Designing an antibody against a SUI1 homolog

The target is the protein translation factor SUI1 homolog from Thermococcus sp. Bubb.Bath: MPRIVNPLDEMLFKEVLKEQQRIRVYVERARYGKLKTIIEGIDDKEFDLDDIAKKLKAKLACGGTVKKGRIELQGDHRDRIKTLLGGLGFSEELIEVE

The starting binder is an antibody Fv: VH: EVQLVESGGGLVQPGGSLRLSCATSGFTFSDYSMSWVRQPPGKALEWLGFIGPEKKGNTTEYSASVKGRFSISRDNSQSILYLQMNTLRAEDSATYYCARIDDISDEMDYWGQGTSVTVSS VL: DIVMTQSPSSLAVSAGEKVTMSCKSSQSRLKRINLSGYLAWYQQKPGQSPKLLIYWPKILQSGVPDRFTGSGSGTDFTLTINGVQAEDLAVYYCKQSLIGHTFGGGTKLELK

Co-folded model of the target and the binder:
Amino acid sequence: MPRIVNPLDEMLFKEVLKEQQRIRVYVERARYGKLKTIIEGIDDKEFDLDDIAKKLKAKLACGGTVKKGRIELQGDHRDRIKTLLGGLGFSEELIEVE
Amino acid sequence: EVQLVESGGGLVQPGGSLRLSCATSGFTFSDYSMSWVRQPPGKALEWLGFIGPEKKGNTTEYSASVKGRFSISRDNSQSILYLQMNTLRAEDSATYYCARIDDISDEMDYWGQGTSVTVSS
Amino acid sequence: DIVMTQSPSSLAVSAGEKVTMSCKSSQSRLKRINLSGYLAWYQQKPGQSPKLLIYWPKILQSGVPDRFTGSGSGTDFTLTINGVQAEDLAVYYCKQSLIGHTFGGGTKLELK
């Protein structure tokens, strides 16, 4: 079992975990024929999905919400999302955009 | 328009103290983390520390180089950031900048013009 | 502790040329830590305050011309200026914000 003995080591361990997150990005239909972009696979026990969603919404100038384990963004953002998540420290190689 | 104006710099003897001010306007000061950065003449930028927003308790963090000698405080009602510098040394001679930390990027998006501090006997 | 090493320390170019400059981290930890979400570039023109250029190593700050490009990931990052202009004369600093805040030593850009 890994044992984290100080706050600095805990922070660094979380950054390593971030690189290991396998992320799926796809679109679903929302009400009235609109699209929403779904981001799933980020462990919500280890990472603050509300903070991630806040940063993505700000950069994409869109609305959105977090539901159990998923970030939902208004609109189709598949063309930018991998780059933005990479900028937040997630591994682009582990992000599958469908 | 966001403005940051440092003041309080000057000539001081080693072992002395100096308090710098950063007057701010054009944004809701109490909502933002703020930072101090210095630059000795002809040398690189050096981060000194920051103070968090009011809603997070105005918490502070300092670089190892100044911890214990410098303190950062803020007056949220007047929108003024402070740097108290004690036990000054010659190597503290620099231009001192205040900067606002953007909540989205966590980077210093607005900087003051700087105030000069010279520590010499 | 994270040390940010920039190279070259200075360079001189003609207007219109493409320039690249490097920012690399070294860390006291056993494993290198990915700094992509914590890496930024700042520009400081002579006699002026620093200015944020790029963050999340590729995202341009508002008002920054698109001739500036940030690239890299992990521990190795590059700033590129595509078609240098006279107003680009400055010292360029990278900075990490994962463990404290650390600026690199800077790269001074001069015109020939």
């Amino acid at each position: 079992m890994p044992r984290i003995v100080n706050p600095l080591d805990e922070m660094l361990f979380k950054e390593v975990l971030k690189e290991q997150q396998r992320i799926r990005v796809y679109v679903e239909r929302a009400r009235y024929g609109k699209l929403k972009t779904i981001i799933e696979g980020i462990d919500d026990k280890e990472f603050d999905l509300d903070d991630i969603a806040k940063k993505l919404k700000a950069k994409l100038a869109c609305g959105g919400t977090v539901k159990k384990g998923r970030i939902e963004l208004q609109g189709d953002h598949r063309d930018r999302i991998k780059t933005l998540l990479g900028g937040l420290g997630f591994s682009e190689e582990l992000i599958e955009v469908e | 328009e966001v403005q940051l104006v440092e003041s309080g710099g000057g000539l001081v003897q080693p072992g002395g103290s100096l308090r710098l001010s950063c007057a701010t306007s054009g944004f809701t000061f109490s909502d933002y983390s703020m930072s101090w950065v210095r630059q000795p003449p002809g040398k690189a930028l050096e981060w000194l520390g920051f103070i968090g927003p009011e809603k997070k308790g105005n918490t502070t963090e300092y670089s190892a180089s100044v911890k214990g000698r410098f303190s950062i405080s803020r007056d949220n009602s007047q929108s003024i950031l402070y740097l108290q510098m004690n036990t000054l040394r010659a190597e503290d001679s620099a231009t001192y900048y205040c900067a606002r930390i953007d909540d989205i990027s966590d980077e210093m998006d607005y900087w003051g013009q700087g105030t000069s501090v010279t520590v010499s006997s | 502790d994270i040390v940010m090493t920039q190279s070259p320390s200075s360079l001189a170019v003609s207007a219109g040329e493409k320039v690249t400059m490097s920012c690399k981290s070294s860390q006291s930890r056993l494993k290198r830590i990915n700094l992509s979400g914590y890496l930024a570039w700042y520009q400081q023109k002579p006699g002026q305050s620093p200015k944020l250029l790029i963050y999340w190593p590729k995202i341009l700050q508002s008002g920054v011309p698109d001739r500036f490009t940030g690239s890299g990931s992990g521990t190795d990052f590059t700033l590129t200026i595509n078609g240098v202009q006279a107003e680009d004369l400055a010292v360029y600093y990278c900075k990490q914000s994962l463990i404290g805040h650390t600026f690199g030593g800077g790269t001074k850009l001069e015109l020939k």

The site is mostly helical. One stretch presents Leu8, Met11 and Leu12 beside the acidic Asp9, Glu15 and Glu19. Another carries Lys54, Lys55, Ala58 and Lys59, and a third runs through Gly87 and Leu88 into a loop bearing Glu92.

Binder residues are prefixed H: or L: for the heavy or light chain, and target residues have no prefix. Numbering is sequential along each chain. Every structure and binding outcome here is computed, not measured in the lab. Each variant is built on, and compared with, the best design so far, called the incumbent.

Q: Would L:Ile59Asp be a gain or a loss for binding?

A: A predicted loss. In CDR-L2, L:Ile59 only grazes Lys59 and Leu84, and with aspartate the binder has no reliable placement. Such light contact explains little, though a charge may be unwelcome beside the leucine.

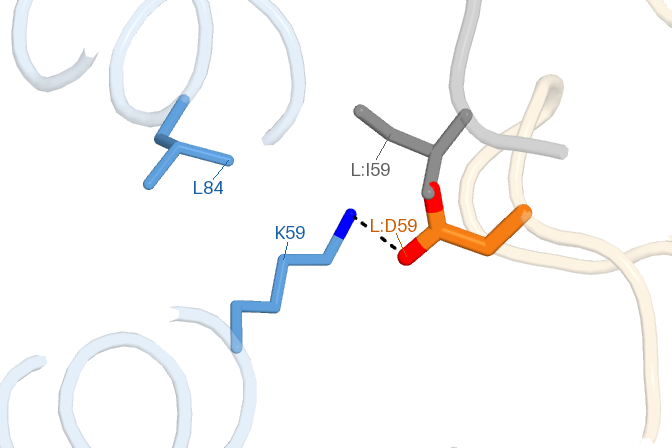
L:Ile59Asp near Lys59 and Leu84, with the old side chain gray, the new one orange and target residues blue. Only one of the repeated predictions is pictured each time, with dashes for its possible hydrogen bonds; a bond that most other predictions lack is treated as absent in the text.

Q: Do H:Asp106Glu and L:Leu98Phe together improve the fit?

A: Yes, predicted binding improves, and both swaps carry forward. In CDR-H3, the longer glutamate keeps the salt bridge to Lys55, though it approaches the like-charged Asp51. In CDR-L3, phenylalanine lies against Met11, Leu12 and Glu15, as leucine did. Nearby, H:Ile104 gains contact with Lys55 while L:Ile99 loses Leu12. Neither swap can be credited alone.

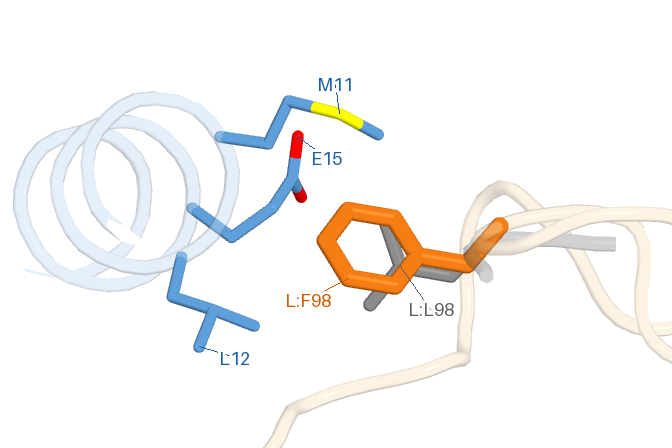
L:Leu98Phe beside Met11, Leu12 and Glu15.

Q: Compared with the incumbent, does H:Ile104Leu improve binding?

A: No, predicted binding declines sharply. The CDR-H3 isoleucine rests against Lys54, Lys55 and Ala58, where lysine stems and a methyl group can offer a nonpolar surface. Leucine is just as greasy but branches farther from the backbone, and its complex is uncertain. Shape seems to matter here.

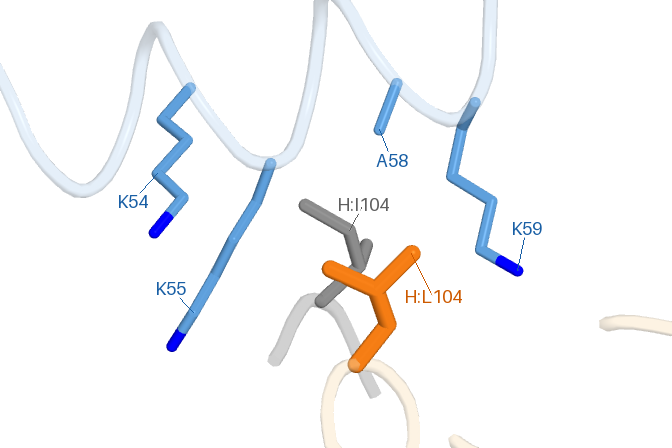
H:Ile104Leu beside Lys54, Lys55, Ala58 and Lys59.

Q: Does the L:Tyr55Arg variant bind more tightly or more loosely?

A: Far more loosely, by prediction. This framework tyrosine lies along Lys59 and hydrogen-bonds to it. Arginine removes the ring and brings positive charge toward a lysine, which may be why no dependable complex emerges.

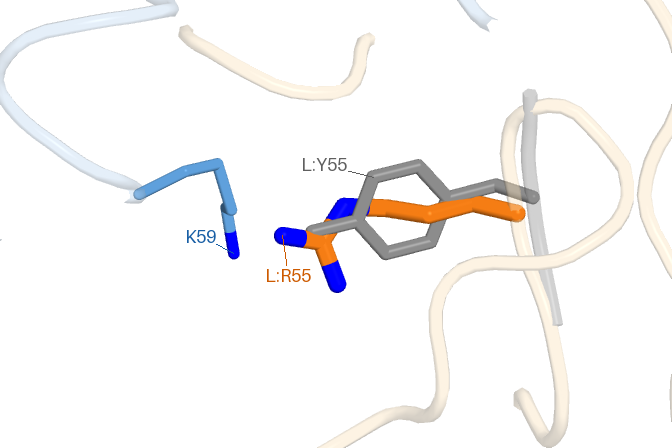
L:Tyr55Arg near Lys59, overlaid on the incumbent's pose.

Q: Do L:Tyr38Leu and L:Phe98Pro make a weaker binder?

A: Yes, a much weaker one is predicted, with no settled placement. In CDR-L1, L:Tyr38 touches and hydrogen-bonds to Glu15, a bond that leucine's side chain cannot make. Proline offers less surface to Met11, Leu12 and Glu15 and constrains the backbone. Either swap could be responsible.

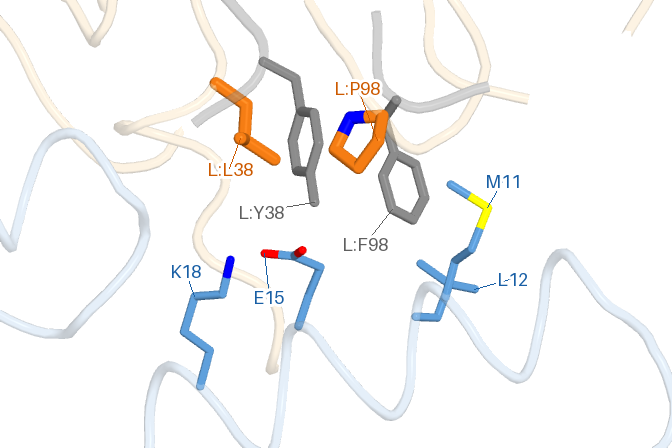
L:Phe98Pro and L:Tyr38Leu with Met11, Leu12, Glu15 and Lys18.

Q: Would L:Ser36Trp with L:Tyr38Ala be a gain or a loss?

A: A large predicted loss, leaving the binding geometry unresolved. The CDR-L1 serine just brushes Gly86 and Gly87, where tryptophan may be too bulky. Alanine gives up both the ring and the hydrogen bond to Glu15. The two effects cannot be separated.

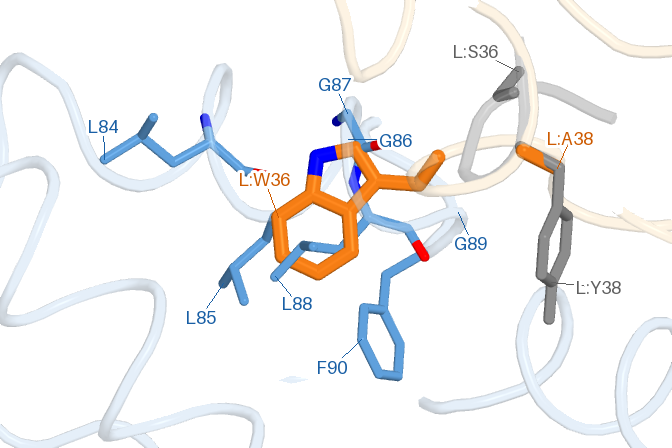
L:Ser36Trp and L:Tyr38Ala overlaid on the incumbent's pose, with target residues Leu84 through Phe90.

Q: Does L:Ile33Val improve complementarity?

A: Yes, modelled binding improves, and this variant becomes the incumbent. The CDR-L1 isoleucine touches Leu12, while valine touches both Leu12 and Glu15. Dropping one carbon while keeping the branched, nonpolar shape may let the loop sit more snugly against the helix.

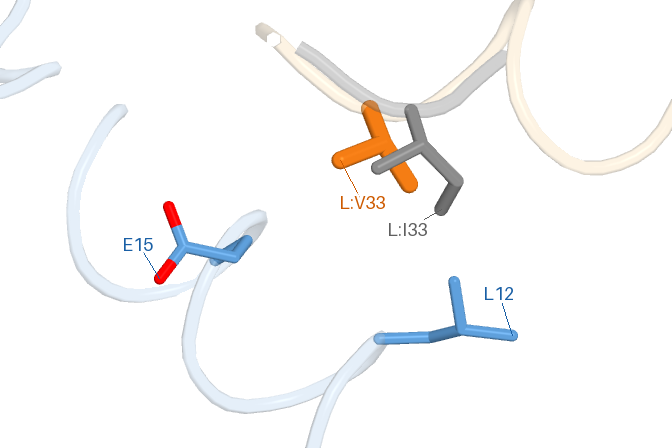
L:Ile33Val beside Leu12 and Glu15.

Q: Against this incumbent, do L:Asn34His and L:Phe98Asp improve binding?

A: No, predicted binding falls steeply, and the new contacts cannot be trusted. Histidine puts a larger ring where the CDR-L1 asparagine meets Glu19. Aspartate replaces the ring against Met11, Leu12 and Glu15 with a negative charge, a plausible mismatch for both nonpolar and acidic neighbours. Histidine's own effect remains unknown.

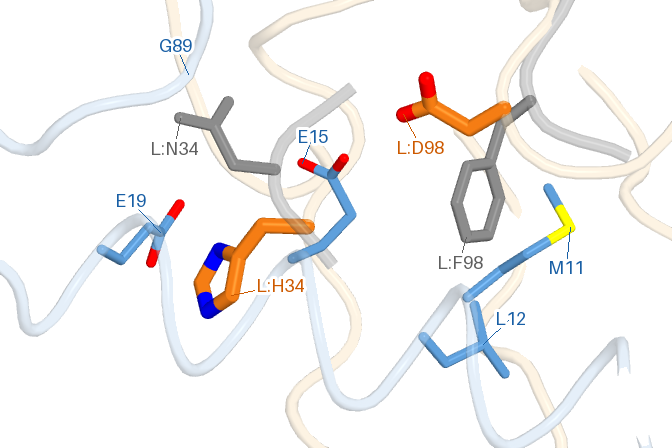
L:Asn34His and L:Phe98Asp with Met11, Leu12, Glu15, Glu19 and Gly89.

Q: Does L:Gly37Asp bind more tightly or more loosely?

A: Much more loosely, the prediction says, with no clear way of docking. This CDR-L1 glycine makes a backbone-to-backbone hydrogen bond with Gly87. Such a close approach probably leaves little room for a side chain, or needs a backbone shape that glycine adopts most easily.

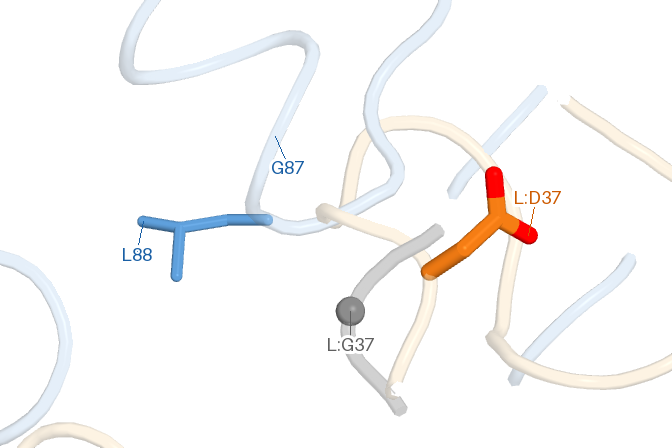
L:Gly37Asp near Gly87 and Leu88, overlaid on the incumbent's pose.

Q: Does L:Phe98Tyr weaken the binder?

A: Yes, predicted binding is far weaker, and the placement becomes unreliable. The only addition is a hydroxyl on the ring that meets Met11, Leu12 and Glu15. That spot may lack room for it, or may bury it without a hydrogen-bond partner.

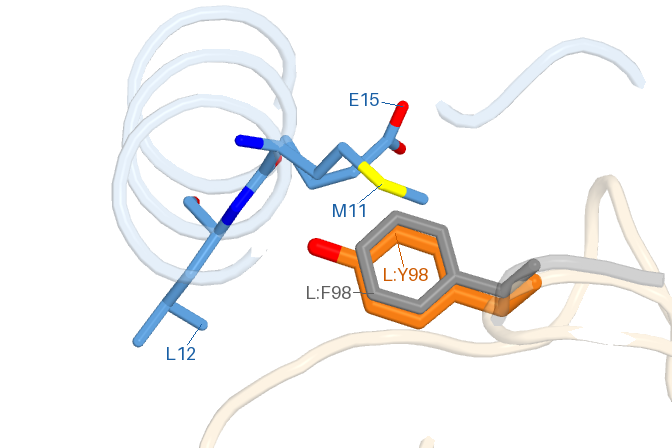
L:Phe98Tyr beside Met11, Leu12 and Glu15.

Q: Would H:Ile104Met with L:Phe98Asp be a gain or a loss?

A: A heavy predicted loss, without a credible bound arrangement. Methionine puts a flexible, unbranched chain where isoleucine meets Lys54, Lys55 and Ala58, and aspartate again brings charge toward Met11, Leu12 and Glu15. Both fit earlier setbacks at these positions, but neither is isolated.

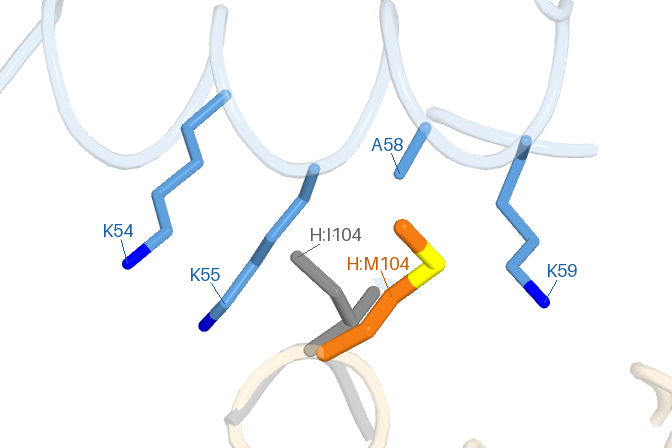
H:Ile104Met with Lys54, Lys55, Ala58 and Lys59, overlaid on the incumbent's pose.

Q: Do H:Glu106Asp and L:Leu60Gln improve the fit?

A: No, computed binding worsens. Aspartate keeps the salt bridge to Lys55, and neither leucine nor glutamine at L:60, in CDR-L2, touches the target consistently. The contacts do not explain the decline, and it cannot be pinned on the shorter acid alone.

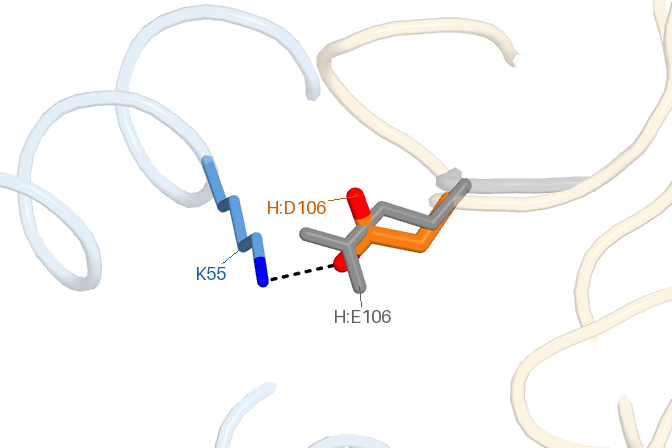
H:Glu106Asp beside Lys55.

Q: Compared with the incumbent, do L:Arg29Asn and L:Tyr38Leu improve binding?

A: No, predicted binding drops a long way, and the complex is poorly defined. The CDR-L1 arginine touches Leu8 and forms a salt bridge with Asp9, but asparagine is shorter and neutral. Leucine again forfeits the hydrogen bond to Glu15. Either loss might matter.

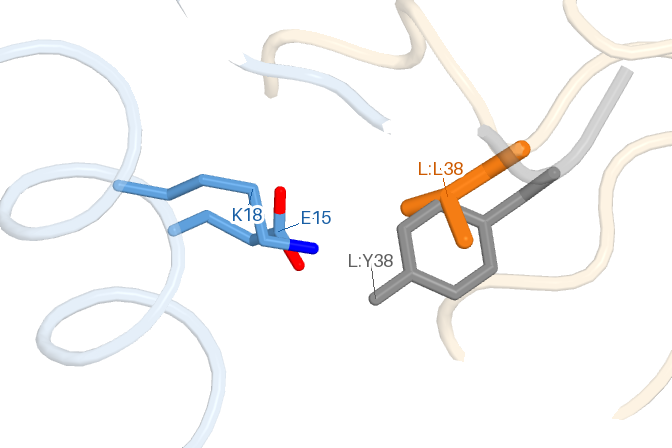
L:Tyr38Leu beside Glu15 and Lys18.

Q: Does L:Tyr38His bind more tightly or more loosely?

A: More tightly, by prediction, so histidine stays. Like tyrosine, it lies against Glu15 and hydrogen-bonds to it, which the leucine and alanine side chains could not do. A polar ring seems to suit this position, though the unchanged contacts do not show why the smaller one does better.

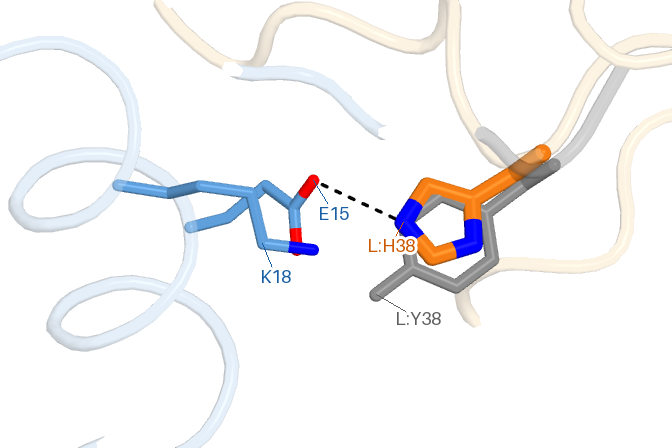
L:Tyr38His beside Glu15 and Lys18.

Q: Do L:Ser36Thr and L:Phe98Leu make a weaker binder?

A: Not weaker but stronger, as modelled, and both carry forward. Serine only skims Gly86 and Gly87, whereas threonine, with its extra methyl, nestles against Gly87 and Gly89. The restored leucine keeps Leu12 and Glu15 but lets go of Met11. Elsewhere in CDR-L1, L:Arg29 gains contact with Leu12 and a salt bridge to Asp9, a pairing seen in some earlier designs. L:Arg32 gains a salt bridge to Glu19, while L:Asn34 loses its hydrogen bond there. The credit belongs to the pair of swaps.

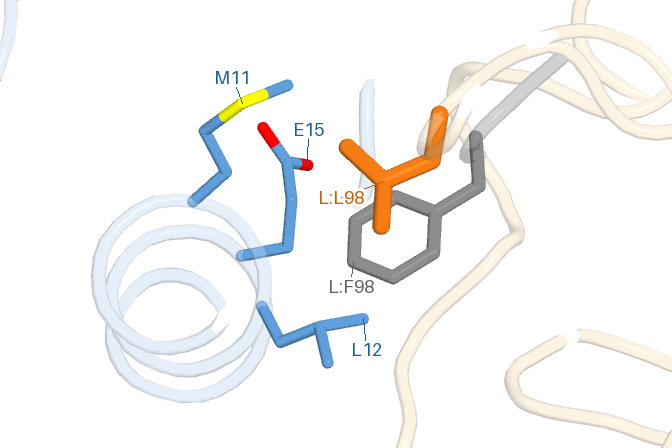
L:Phe98Leu beside Met11, Leu12 and Glu15.

Q: Would H:Glu106Ser with L:Leu30Asp be a gain or a loss?

A: Neither; predicted binding is about the same, and the incumbent stays. Serine gives up the Lys55 salt bridge but also ends the close approach to Asp51. In CDR-L1, aspartate loses leucine's contact with Leu12. Meanwhile L:Lys31 reaches Asp9 and L:Leu98 regains Met11, so the changes may offset one another.

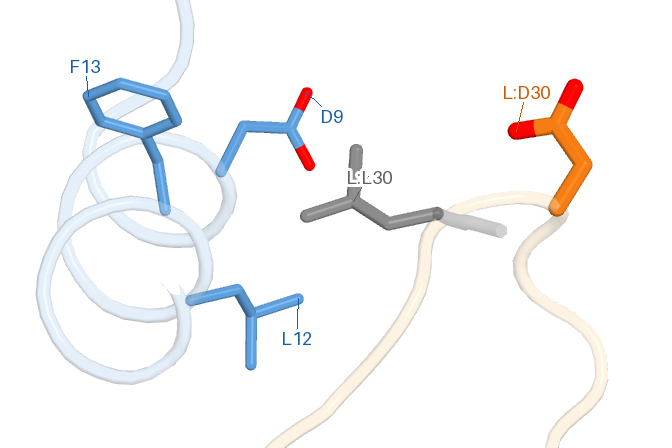
L:Leu30Asp with Asp9, Leu12 and Phe13.

The best design overall keeps H:Asp106Glu, L:Ile33Val, L:Ser36Thr and L:Tyr38His, with L:98 back at leucine. It is predicted to bind far better than the start, through a confidently modelled interface.

Its sequence is: VH: EVQLVESGGGLVQPGGSLRLSCATSGFTFSDYSMSWVRQPPGKALEWLGFIGPEKKGNTTEYSASVKGRFSISRDNSQSILYLQMNTLRAEDSATYYCARIDDISEEMDYWGQGTSVTVSS VL: DIVMTQSPSSLAVSAGEKVTMSCKSSQSRLKRVNLTGHLAWYQQKPGQSPKLLIYWPKILQSGVPDRFTGSGSGTDFTLTINGVQAEDLAVYYCKQSLIGHTFGGGTKLELK

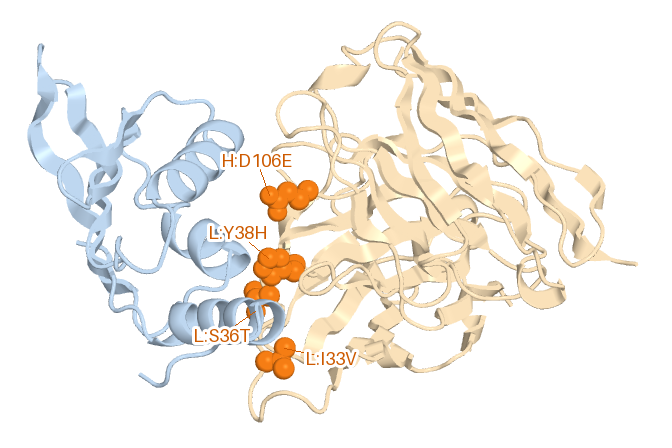
The whole final complex, with the target pale blue, the binder pale orange and side chains that differ from the start as orange spheres.

What does this target want from a binder? Along the helix from Leu8 to Glu19, the predictions favor nonpolar side chains with polar partners alongside: leucine or phenylalanine at L:98, valine at L:33 and a hydrogen-bonding ring at L:38, preferably histidine. The best design also sets L:Ile99 against Leu8, Met11 and Leu12, L:Asn34 against Glu15, Val16 and Glu19, and L:Arg29 and L:Arg32 opposite Asp9 and Glu19.

On the lysine-rich helix, they favor isoleucine at H:104 and tyrosine at L:55. Acids at H:103 and H:106 pair with Lys54 and Lys55, although the latter pairing appears dispensable in at least one setting. Around Gly87, they favor glycine at L:37 and a small residue such as threonine at L:36. The unvaried L:Trp56 spans Lys55, Lys59, Gly87 and Leu88, and L:Lys58 pairs with Glu92.

The predictions argue against leucine at H:104, tyrosine at L:98, arginine at L:55 and aspartate at L:37 or L:59. Less certainly, since these swaps come only in pairs, they disfavor aspartate or proline at L:98, tryptophan at L:36 and side chains at L:38 that cannot hydrogen-bond to Glu15.